# An antibody against the acidic loop of CutA

A glutamate sat in a loop of CutA, the bacterial divalent-cation tolerance protein, right after two aspartates. A helix led into this acidic stretch, and a tyrosine and a tryptophan lay nearby. Together they formed the site for an antibody Fv.

Target sequence: MSDALVVLVTVGEATAGLSLGRSLVEEGLAACVQVIPGGTAIYRWRGAVHVEPQVQLIIKTTAAAWPALQARIVALHDDETPEILALPVTDGLPAYLAWLKDAAA

Starting antibody: VH: EVQLVQSGAEVKKPGESLKISCKGSGYSFGLLSVGWVRQMPGKGLEWMGIIYPQFSLIRYSPSFQGQVTISADKSISTAYLQWSSLKASDTAMYYCARHLPFKSGRPFAIWGQGTMVTVSS VL: DIQMTQSPSTLSASVGDRVTITCRASQSISSYLAWYQQRPGKAPKLLIYKASSLASGVPSRFSGSGSGTEFTLTISSLQPDDFATYYCQHQRNSESPGTFGQGTKVEIK

The two are predicted to dock like this:
């Protein structure tokens, strides 16, 4: 039914998330970006466990826009290997899904 | 061992074209970005641009936009820097460099040995 | 664009001295800053990334600090191999492409 995607991306702080989200929406690569501060990432890197503040982005887009969206996030992200995960939307409110498909190229 | 090996020194005249190369080994070339840095004789480091080969995605410094072409060939793990018409002011050392992967803020951790380009009449 | 300004441009010091180099960004870059060392005739070498993280193989006499717009590189006890030029670079790609400071040359006194 839906070719909609929810894409999870994290950034180091809210200002980076606002800048990235604005660019993605303005360029038609995402229909909506939610920027959610207050997160904490716990992960292993180079033999150590890190605990860092993190901002969660929840991006709504389409399968058609996904290749360009991914490339654009990589270009603008502060990290070399950013967390970018696409999740399929299996169903949703029809009017919202119609809007999403039209808003993201 | 991760290495970036650049093509040899070049002596050119103004108006000539040039393509220099940077070959990566010891890692998955297509997964990490490669940057180019200019250093004019006796001067500091200048960021020229970056390519992310997986996406054929290129960003240029405003100072170098339209002045050079950055490209890559993933099949031979090689990035390129190219001029269509060299100027005497292009005389410099040119480095390629690869960022640290993951959540490191993209510092240039691995550097090529440099390619000296001399442009003189 | 974000401009990076280093001070001093040149610094004279003796072996064993504590050396401090500063780097200032024209706008906040959080902790997204790297420091590099370049010895004469050599390619640059990464010393510090994300303001304070030591790169692999870099001696512990090197340290970095700061956030926002003001950053320092400190060499606690200068060694003969430390006479070189040092560069900072911002890494705030979300705002603009990463640019270098103009460099600080550390010379023997």
């Amino acid at each position: 039914m839906s070719d909609a995607l929810v894409v999870l991306v994290t950034v180091g702080e809210a200002t980076a998330g606002l800048s990235l989200g604005r660019s993605l929406v303005e360029e038609g690569l995402a229909a909506c970006v939610q920027v959610i501060p207050g997160g904490t990432a716990i992960y292993r890197w180079r033999g150590a466990v890190h605990v860092e503040p993190q901002v969660q982005l929840i991006i709504k887009t389409t399968a058609a826009a996904w290749p360009a969206l991914q490339a654009r996030i990589v270009a603008l992200h502060d990290d070399e290997t950013p967390e970018i995960l696409a999740l399929p939307v299996t169903d949703g409110l029809p009017a919202y899904l119609a809007w999403l498909k039209d808003a993201a190229a | 061992e991760v290495q970036l090996v650049q093509s040899g020194a070049e002596v050119k005249k103004p108006g000539e074209s040039l393509k220099i190369s940077c070959k990566g080994s010891g890692y998955s070339f297509g997964l990490l970005s490669v940057g180019w840095v200019r250093q004019m004789p006796g001067k500091g480091l200048e960021w020229m641009g970056i390519i992310y080969p997986q996406f054929s995605l290129i960003r240029y410094s405003p100072s170098f936009q339209g002045q050079v072409t950055i490209s890559a060939d993933k099949s031979i793990s090689t990035a390129y820097l190219q001029w269509s018409s060299l100027k005497a002011s292009d005389t410099a050392m040119y480095y390629c460099a690869r960022h640290l992967p993951f959540k490191s803020g993209r510092p240039f951790a691995i550097w090529g040995q440099g390619t000296m380009v001399t442009v003189s009449s | 664009d974000i401009q990076m300004t280093q001070s001093p441009s040149t610094l004279s010091a003796s072996v064993g001295d504590r050396v401090t180099i500063t780097c200032r960004a024209s706008q906040s870059i959080s902790s997204y800053l790297a420091w590099y060392q370049q010895r004469p005739g050599k390619a640059p070498k990464l010393l510090i990334y994300k303001a304070s993280s030591l790169a692999s193989g870099v001696p512990s006499r090197f340290s970095g600090s700061g956030s926002g717009t003001e950053f320092t590189l400190t060499i606690s006890s200068l060694q003969p191999d430390d006479f070189a030029t040092y560069y900072c670079q911002h890494q705030r790609n979300s705002e603009s492409p990463g640019t270098f400071g103009q460099g600080t040359k550390v010379e023997i006194k």

Numbering runs sequentially along each chain. H: and L: mark the antibody's heavy and light chains, and residues without a prefix belong to CutA.

In the starting model, that glutamate, E80, was surrounded by H:L32, H:S33, H:H99 and H:R106. CDR-H2 lay against the helix at V74 and A75, CDR-H3 reached Y43 and W45, and the light chain met E13 and D78.

Every structure here was modeled, and every binding outcome is a prediction drawn from those models, not a measurement. At each step, a script changed the best design so far, called the reference.

## The aromatic patch and the light-chain contacts

Step 1 made the change H:F102→P, which was predicted to disfavor binding strongly. In CDR-H3, the phenylalanine had rested against Y43, W45 and T81 while its backbone hydrogen-bonded to E80 and T81. The variant had no reliable docked structure. Proline lacks both an aromatic ring and a backbone NH, so it probably compromised packing and backbone pairing together.

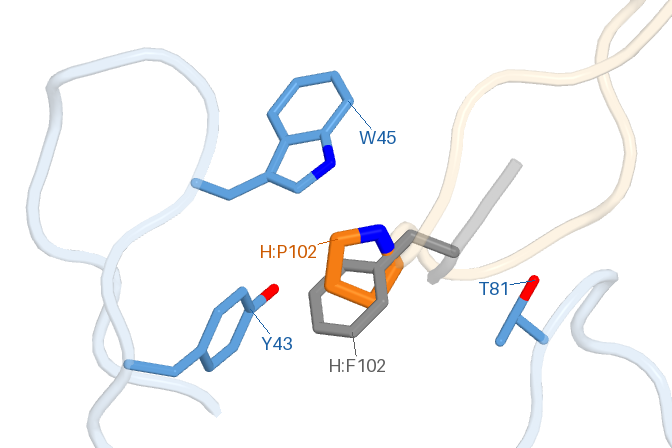
H:F102→P beside Y43, W45 and T81, with the old side chain in gray, the new one in orange and target residues in blue. In every panel, a dashed line is a polar contact in that particular model; only those that persist from model to model count as bonds in the text.

Step 2, H:F102→K + H:K103→P, plausibly left the antibody binding worse, according to the prediction. The old pair had covered the aromatic patch, with H:K103 touching Y43 and D79. The new pair could not be placed with confidence. A flexible, charged lysine may be a poor substitute for a flat ring, and proline could have reshaped the loop.

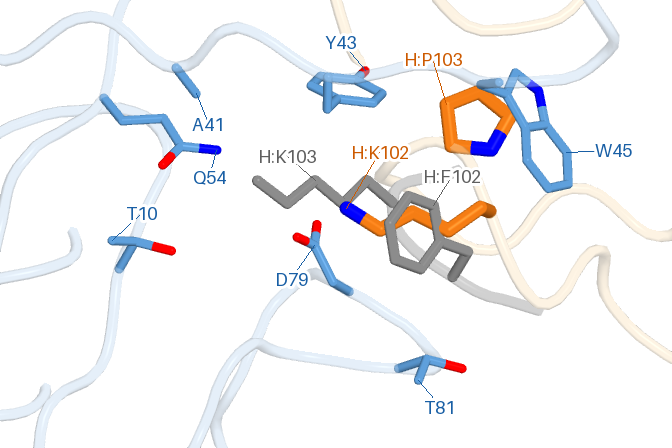
H:F102→K + H:K103→P near Y43, W45, D79 and T81.

Step 3, H:L31→G + H:G105→A + L:S94→A, read as a loss for predicted binding. The heavy-chain positions had little contact before or after. In CDR-L3, the serine had hydrogen-bonded to S19 and D78, whereas alanine only touched L76 and kept the backbone bond to it. Those missing polar contacts may have mattered, but adding and removing glycines could also have altered the loops.

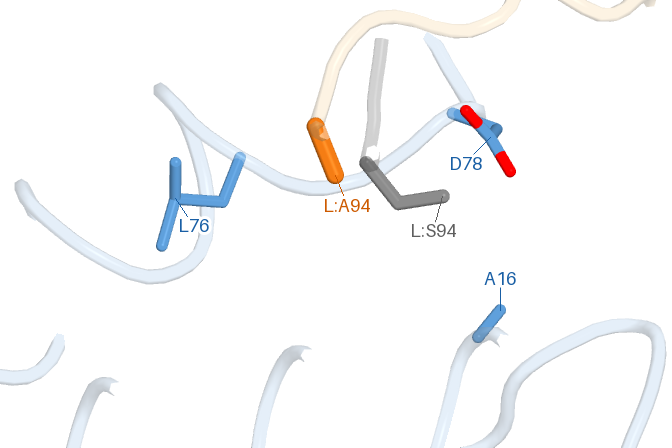
L:S94→A with A16, L76 and D78.

In simulations of step 4, the H:F102→I + L:Y49→R variant was predicted to bind far less favorably than the reference. Besides replacing the ring at the aromatic patch, it removed a framework tyrosine that had hydrogen-bonded to R46. No dependable pose emerged. Isoleucine is hydrophobic but cannot offer a flat face, and the new arginine might have repelled R46. The starting design remained the reference.

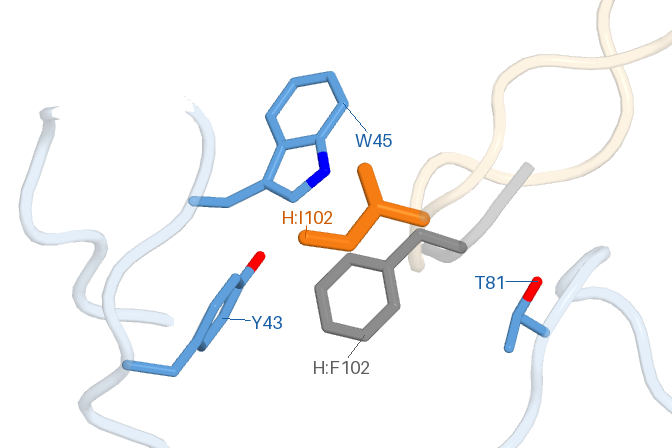
H:F102→I with Y43, W45 and T81.

## The helix and the margins of the site

Under step 5, H:Y52→K, the predicted interaction was favored, and this variant became the reference. The CDR-H2 tyrosine had simply leaned on V74. Lysine preserved that contact and added both a salt bridge to E80 and a hydrogen bond to its backbone. Its hydrocarbon stem and charged tip apparently suited a spot between a hydrophobic helix surface and an acidic loop. H:L57 also reached V74, although H:R106 and L:S94 gave up some hydrogen bonds to the target backbone.

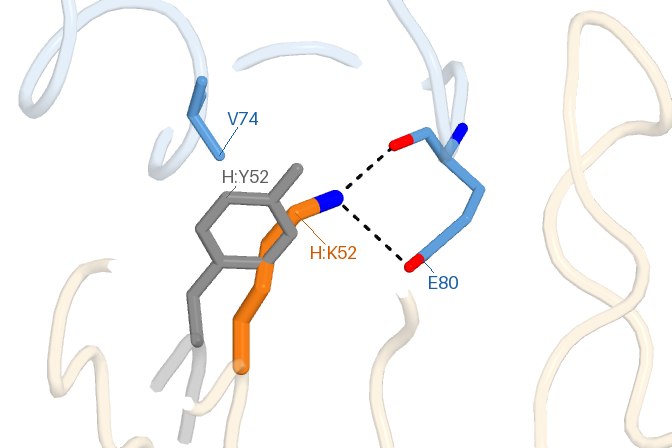
H:Y52→K with V74 and E80.

With H:L100→M in place at step 6, the antibody was expected to bind about the same, so the reference stayed. The CDR-H3 leucine had only grazed R46 and E80. Methionine settled against R46, but L:Y49 lost its hydrogen bond to that arginine, perhaps canceling any benefit.

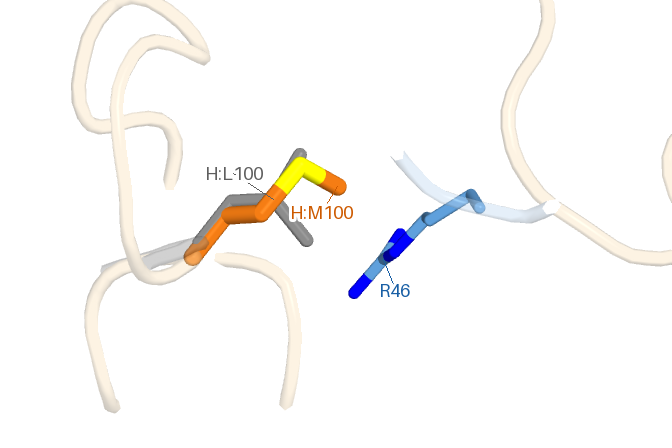
H:L100→M beside R46.

Step 7, H:K52→V + H:L57→K, came out as a large predicted loss. H:K52 had linked V74 with E80, and H:L57 had covered V74 and A75. The model could not settle on a pose for the variant. Valine cannot form a salt bridge, and the relocated lysine probably put its charge over a hydrophobic part of the helix.

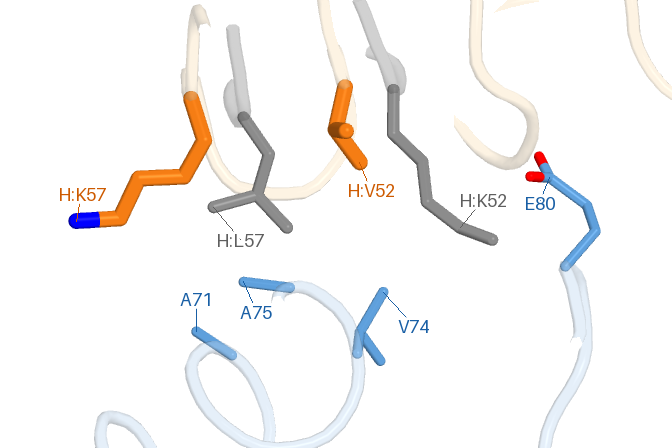
H:K52→V + H:L57→K with A71, V74, A75 and E80.

The step 8 variant, H:F102→V + L:S30→K + L:N93→T, was computed to bind much less favorably than the reference. Valine still touched W45, but the Y43 contact and the backbone bonds to E80 and T81 vanished. Threonine merely brushed D78, where asparagine had engaged the stretch from A75 to D78. L:K30 turned a hydrogen bond with E13 into a salt bridge, which apparently could not offset the other losses.

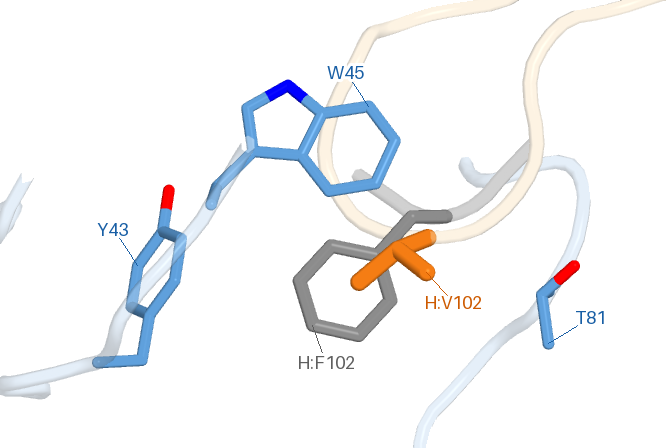
H:F102→V with Y43, W45 and T81.

## CDR-H3 and CDR-L3 along the loop

Step 9, H:P101→E + L:S94→F, favored binding in the prediction and became the new reference. Both old residues had been making only glancing contacts by then. The glutamate lay against W45, hydrogen-bonded to it and formed a salt bridge with R46, a basic residue in a largely acidic site. The phenylalanine rested on A75 and paired with its backbone. H:K103 gained a salt bridge to D79, while H:R106 lost some packing. Either change, or both, could have driven the gain.

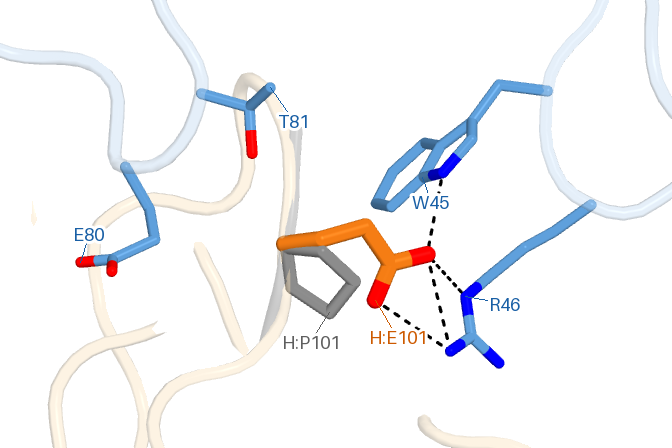
H:P101→E with W45, R46, E80 and T81.

With step 10's H:R106→K + L:R92→E, the modeled antibody plausibly bound far worse. H:R106 had bridged to E80 and hydrogen-bonded to the backbone of H77, D78 and D79, while L:R92 had formed salt bridges with E13 and D78. The resulting pose was uncertain. Lysine keeps the charge but lacks arginine's broad array of hydrogen-bond donors, and glutamate would have faced two other acids.

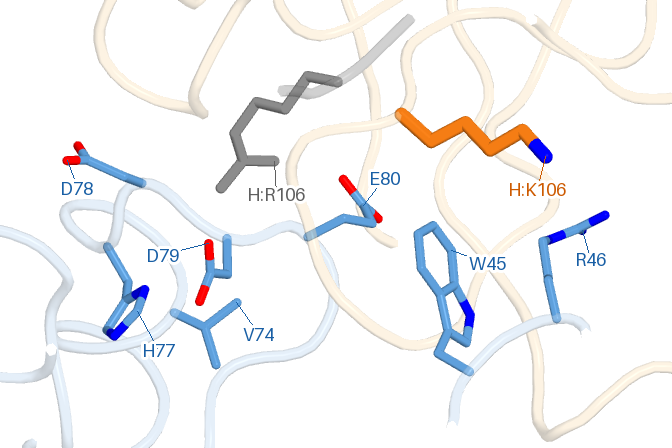
H:R106→K, laid onto the earlier design's pose, near H77, D78, D79 and E80.

Step 11, H:E101→R + H:R106→T + L:N93→Y, amounted to a heavy loss in predicted binding. The original residues had engaged W45 and R46, the acidic loop, and L76, respectively. No trustworthy complex was obtained. Likely problems included a positive charge next to R46, a threonine too short to reach E80 and a bulky ring at the end of the helix.

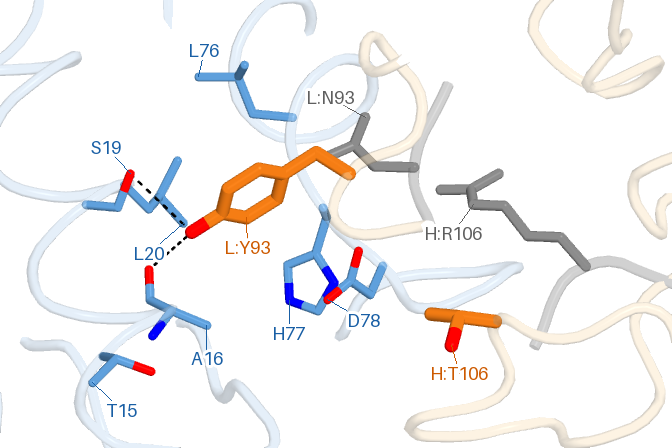
L:N93→Y + H:R106→T near A16, L76, H77 and D78.

Simulations of step 12, H:F102→W + L:N93→I, predicted much less favorable binding than for the reference. The phenylalanine had fitted against Y43, W45 and T81, and the asparagine had hydrogen-bonded to the L76 backbone. Their replacements yielded no convincing pose. Tryptophan may have been too large despite being aromatic, but isoleucine's lack of a polar side chain could also explain the result.

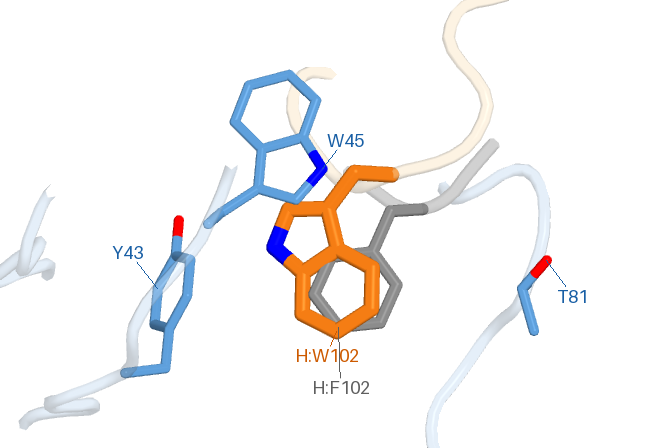
H:F102→W with Y43, W45 and T81.

Under step 13, H:H99→P + H:L100→Y + L:S31→K, the computed interaction was favored, and all three changes entered the reference. Tyrosine lay against W45 and R46, which leucine had only skimmed, and a flat ring generally suits both partners. Proline stayed against E80 without histidine's hydrogen bond. Neither residue at L:31 made steady contact.

The rest of CDR-H3 adjusted too. H:E101 took over a hydrogen bond to T81 from H:F102, H:G105 bonded to D79, and H:K103 now paired with E83 instead of D79. The tyrosine offered the most visible explanation, though it was never tested alone.

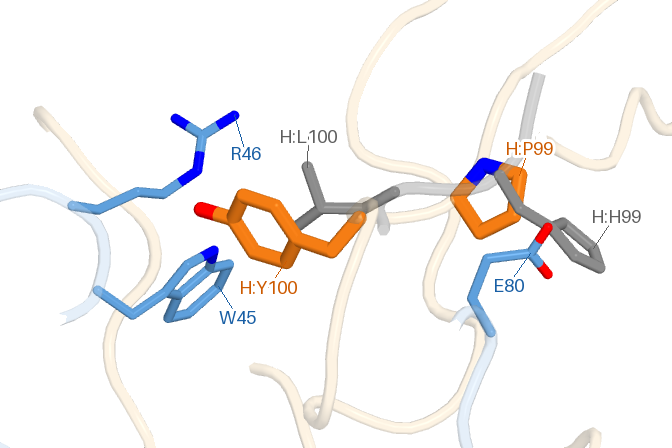
H:L100→Y + H:H99→P with W45, R46 and E80.

## The charged contacts from D78 to E83

With H:F102→R + H:K103→T + L:R92→E at step 14, the antibody was expected to bind far worse. Arginine still touched Y43 and W45 but lacked phenylalanine's backbone pairing with E80 and T81. Threonine gave up the Y43 contact and the E83 salt bridge, and L:E92 lost the bridges to E13 and D78. The H:E101 bridge to R46 also went. New hydrogen bonds elsewhere apparently did not compensate.

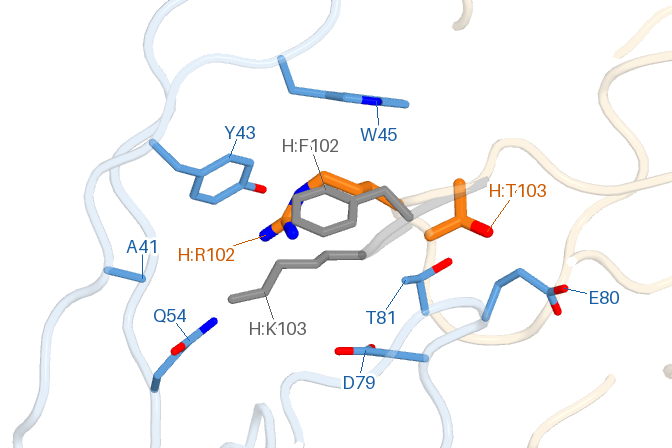
H:F102→R + H:K103→T near Y43, W45, D79, E80 and T81.

Step 15, H:R106→I + L:S56→P, was a large loss on the model's reading. Isoleucine hardly reached the acidic loop, where arginine had held E80 and the backbone of H77 and D79. H:F102 also lost its backbone bond to E80. In CDR-L2, proline met W45 and R46, where serine had only brushed R46, and L:K50 gained a bridge to D79. Removing the arginine seemed the likelier cause, since isoleucine can supply neither its charge nor its side-chain hydrogen bonds.

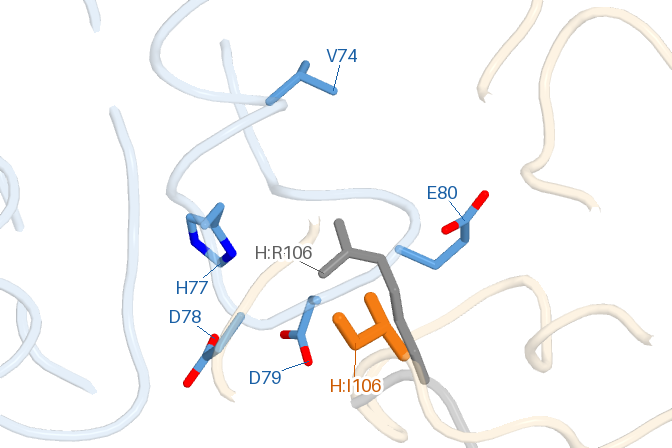
H:R106→I with V74, H77, D78, D79 and E80.

At step 16, the H:L32→R + H:K103→E + L:Y32→F variant was predicted to bind less favorably than the reference. H:R32 touched E80 less than leucine had, despite its complementary charge. H:E103 gained a backbone bond to E80 but lost Y43 and the E83 salt bridge, as might be expected of an acid among acids. L:F32 kept the tyrosine's contact with D78. Elsewhere, H:Y100 lost its contact with W45 and H:E101 its hydrogen bond to it.

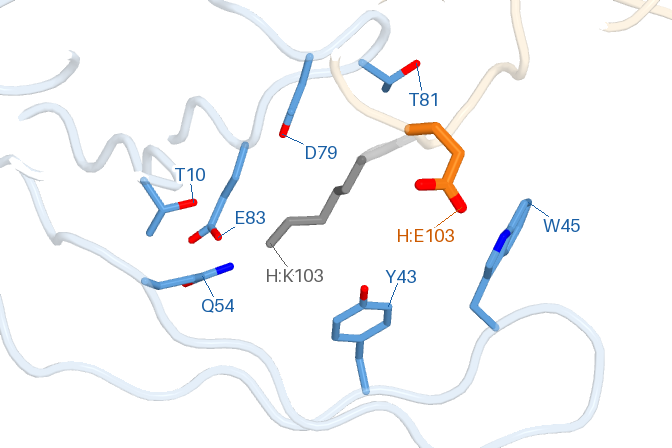
H:K103→E near Y43, W45, D79, T81 and E83.

Step 17, H:K52→D + H:R106→Y + L:Y32→R, was predicted to disfavor the interaction sharply. It removed both salt-bridge partners of E80, along with the ring lying on D78, and the antibody could not be docked reliably. Aspartate probably repelled E80, and an added arginine on the light chain was not enough to rescue the design.

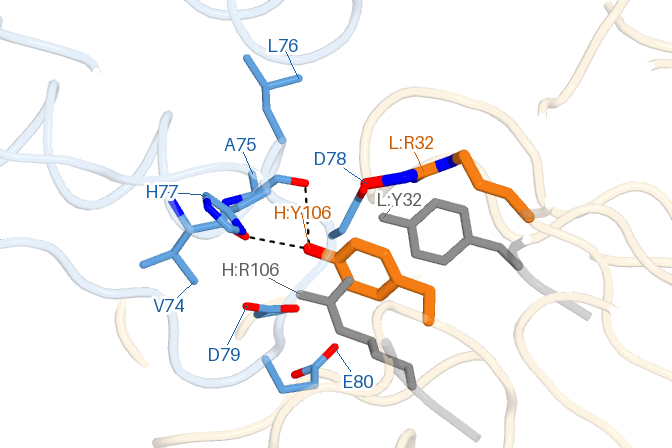
H:R106→Y + L:Y32→R near H77, D78, D79 and E80.

With H:K52→Y + H:K103→P at step 18, modeled binding was much worse. The restored tyrosine kept V74 but lost the bonds to E80, undoing the contacts gained in step 5. Proline touched W45 instead of Y43 and E83. Next door, H:F102 lost Y43 and its backbone pairing with E80 and T81, suggesting that proline had distorted the loop.

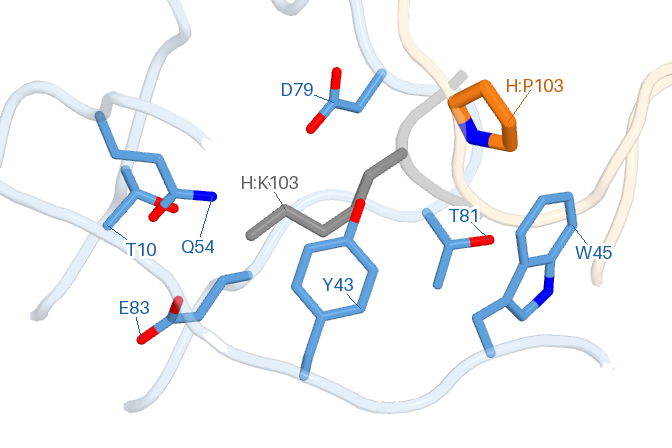
H:K103→P near Y43, W45, D79, T81 and E83.

## The assembled interface

The best design was the one from step 13, carrying H:Y52→K + H:H99→P + H:L100→Y + H:P101→E + L:S31→K + L:S94→F. It was predicted to bind far better than the starting antibody, with a confidently modeled interface.

Final antibody: VH: EVQLVQSGAEVKKPGESLKISCKGSGYSFGLLSVGWVRQMPGKGLEWMGIIKPQFSLIRYSPSFQGQVTISADKSISTAYLQWSSLKASDTAMYYCARPYEFKSGRPFAIWGQGTMVTVSS VL: DIQMTQSPSTLSASVGDRVTITCRASQSISKYLAWYQQRPGKAPKLLIYKASSLASGVPSRFSGSGSGTEFTLTISSLQPDDFATYYCQHQRNFESPGTFGQGTKVEIK

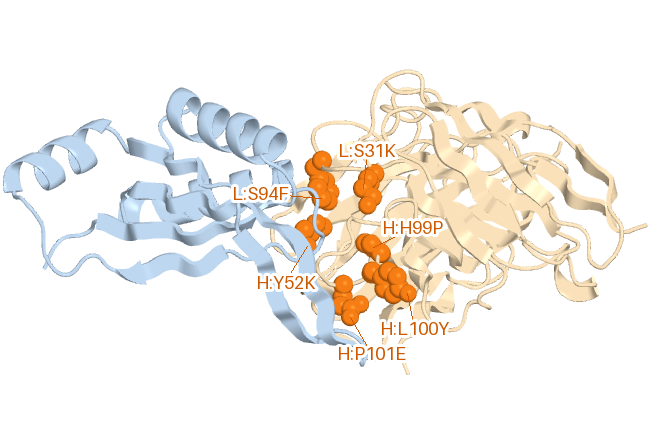
The whole final complex, with CutA in pale blue, the antibody in pale orange and side chains that differ from the start as orange spheres.

The predictions favored long, positive side chains facing the acidic residues: lysine at H:52 and arginine at H:106 for E80, lysine at H:103 for E83, and arginine at L:92 for E13 and D78. Placement mattered as well as charge, because R46 was met by an acid, H:E101.

At the aromatic patch, they favored phenylalanine at H:102, with its backbone paired to E80 and T81, and a design with tyrosine at H:100 against W45 and R46. Along the helix, the preferred design offered hydrophobic side chains at H:55, H:57 and L:94, plus an asparagine at L:93 to bond with the L76 backbone.

The models argued against proline at H:102 or H:103, acids facing the acidic loop, and any of the tested replacements for H:F102 or H:R106. Most of these lessons came from combined changes. Only the predicted benefit of lysine at H:52, the cost of proline at H:102 and the neutrality of methionine at H:100 were seen in isolation.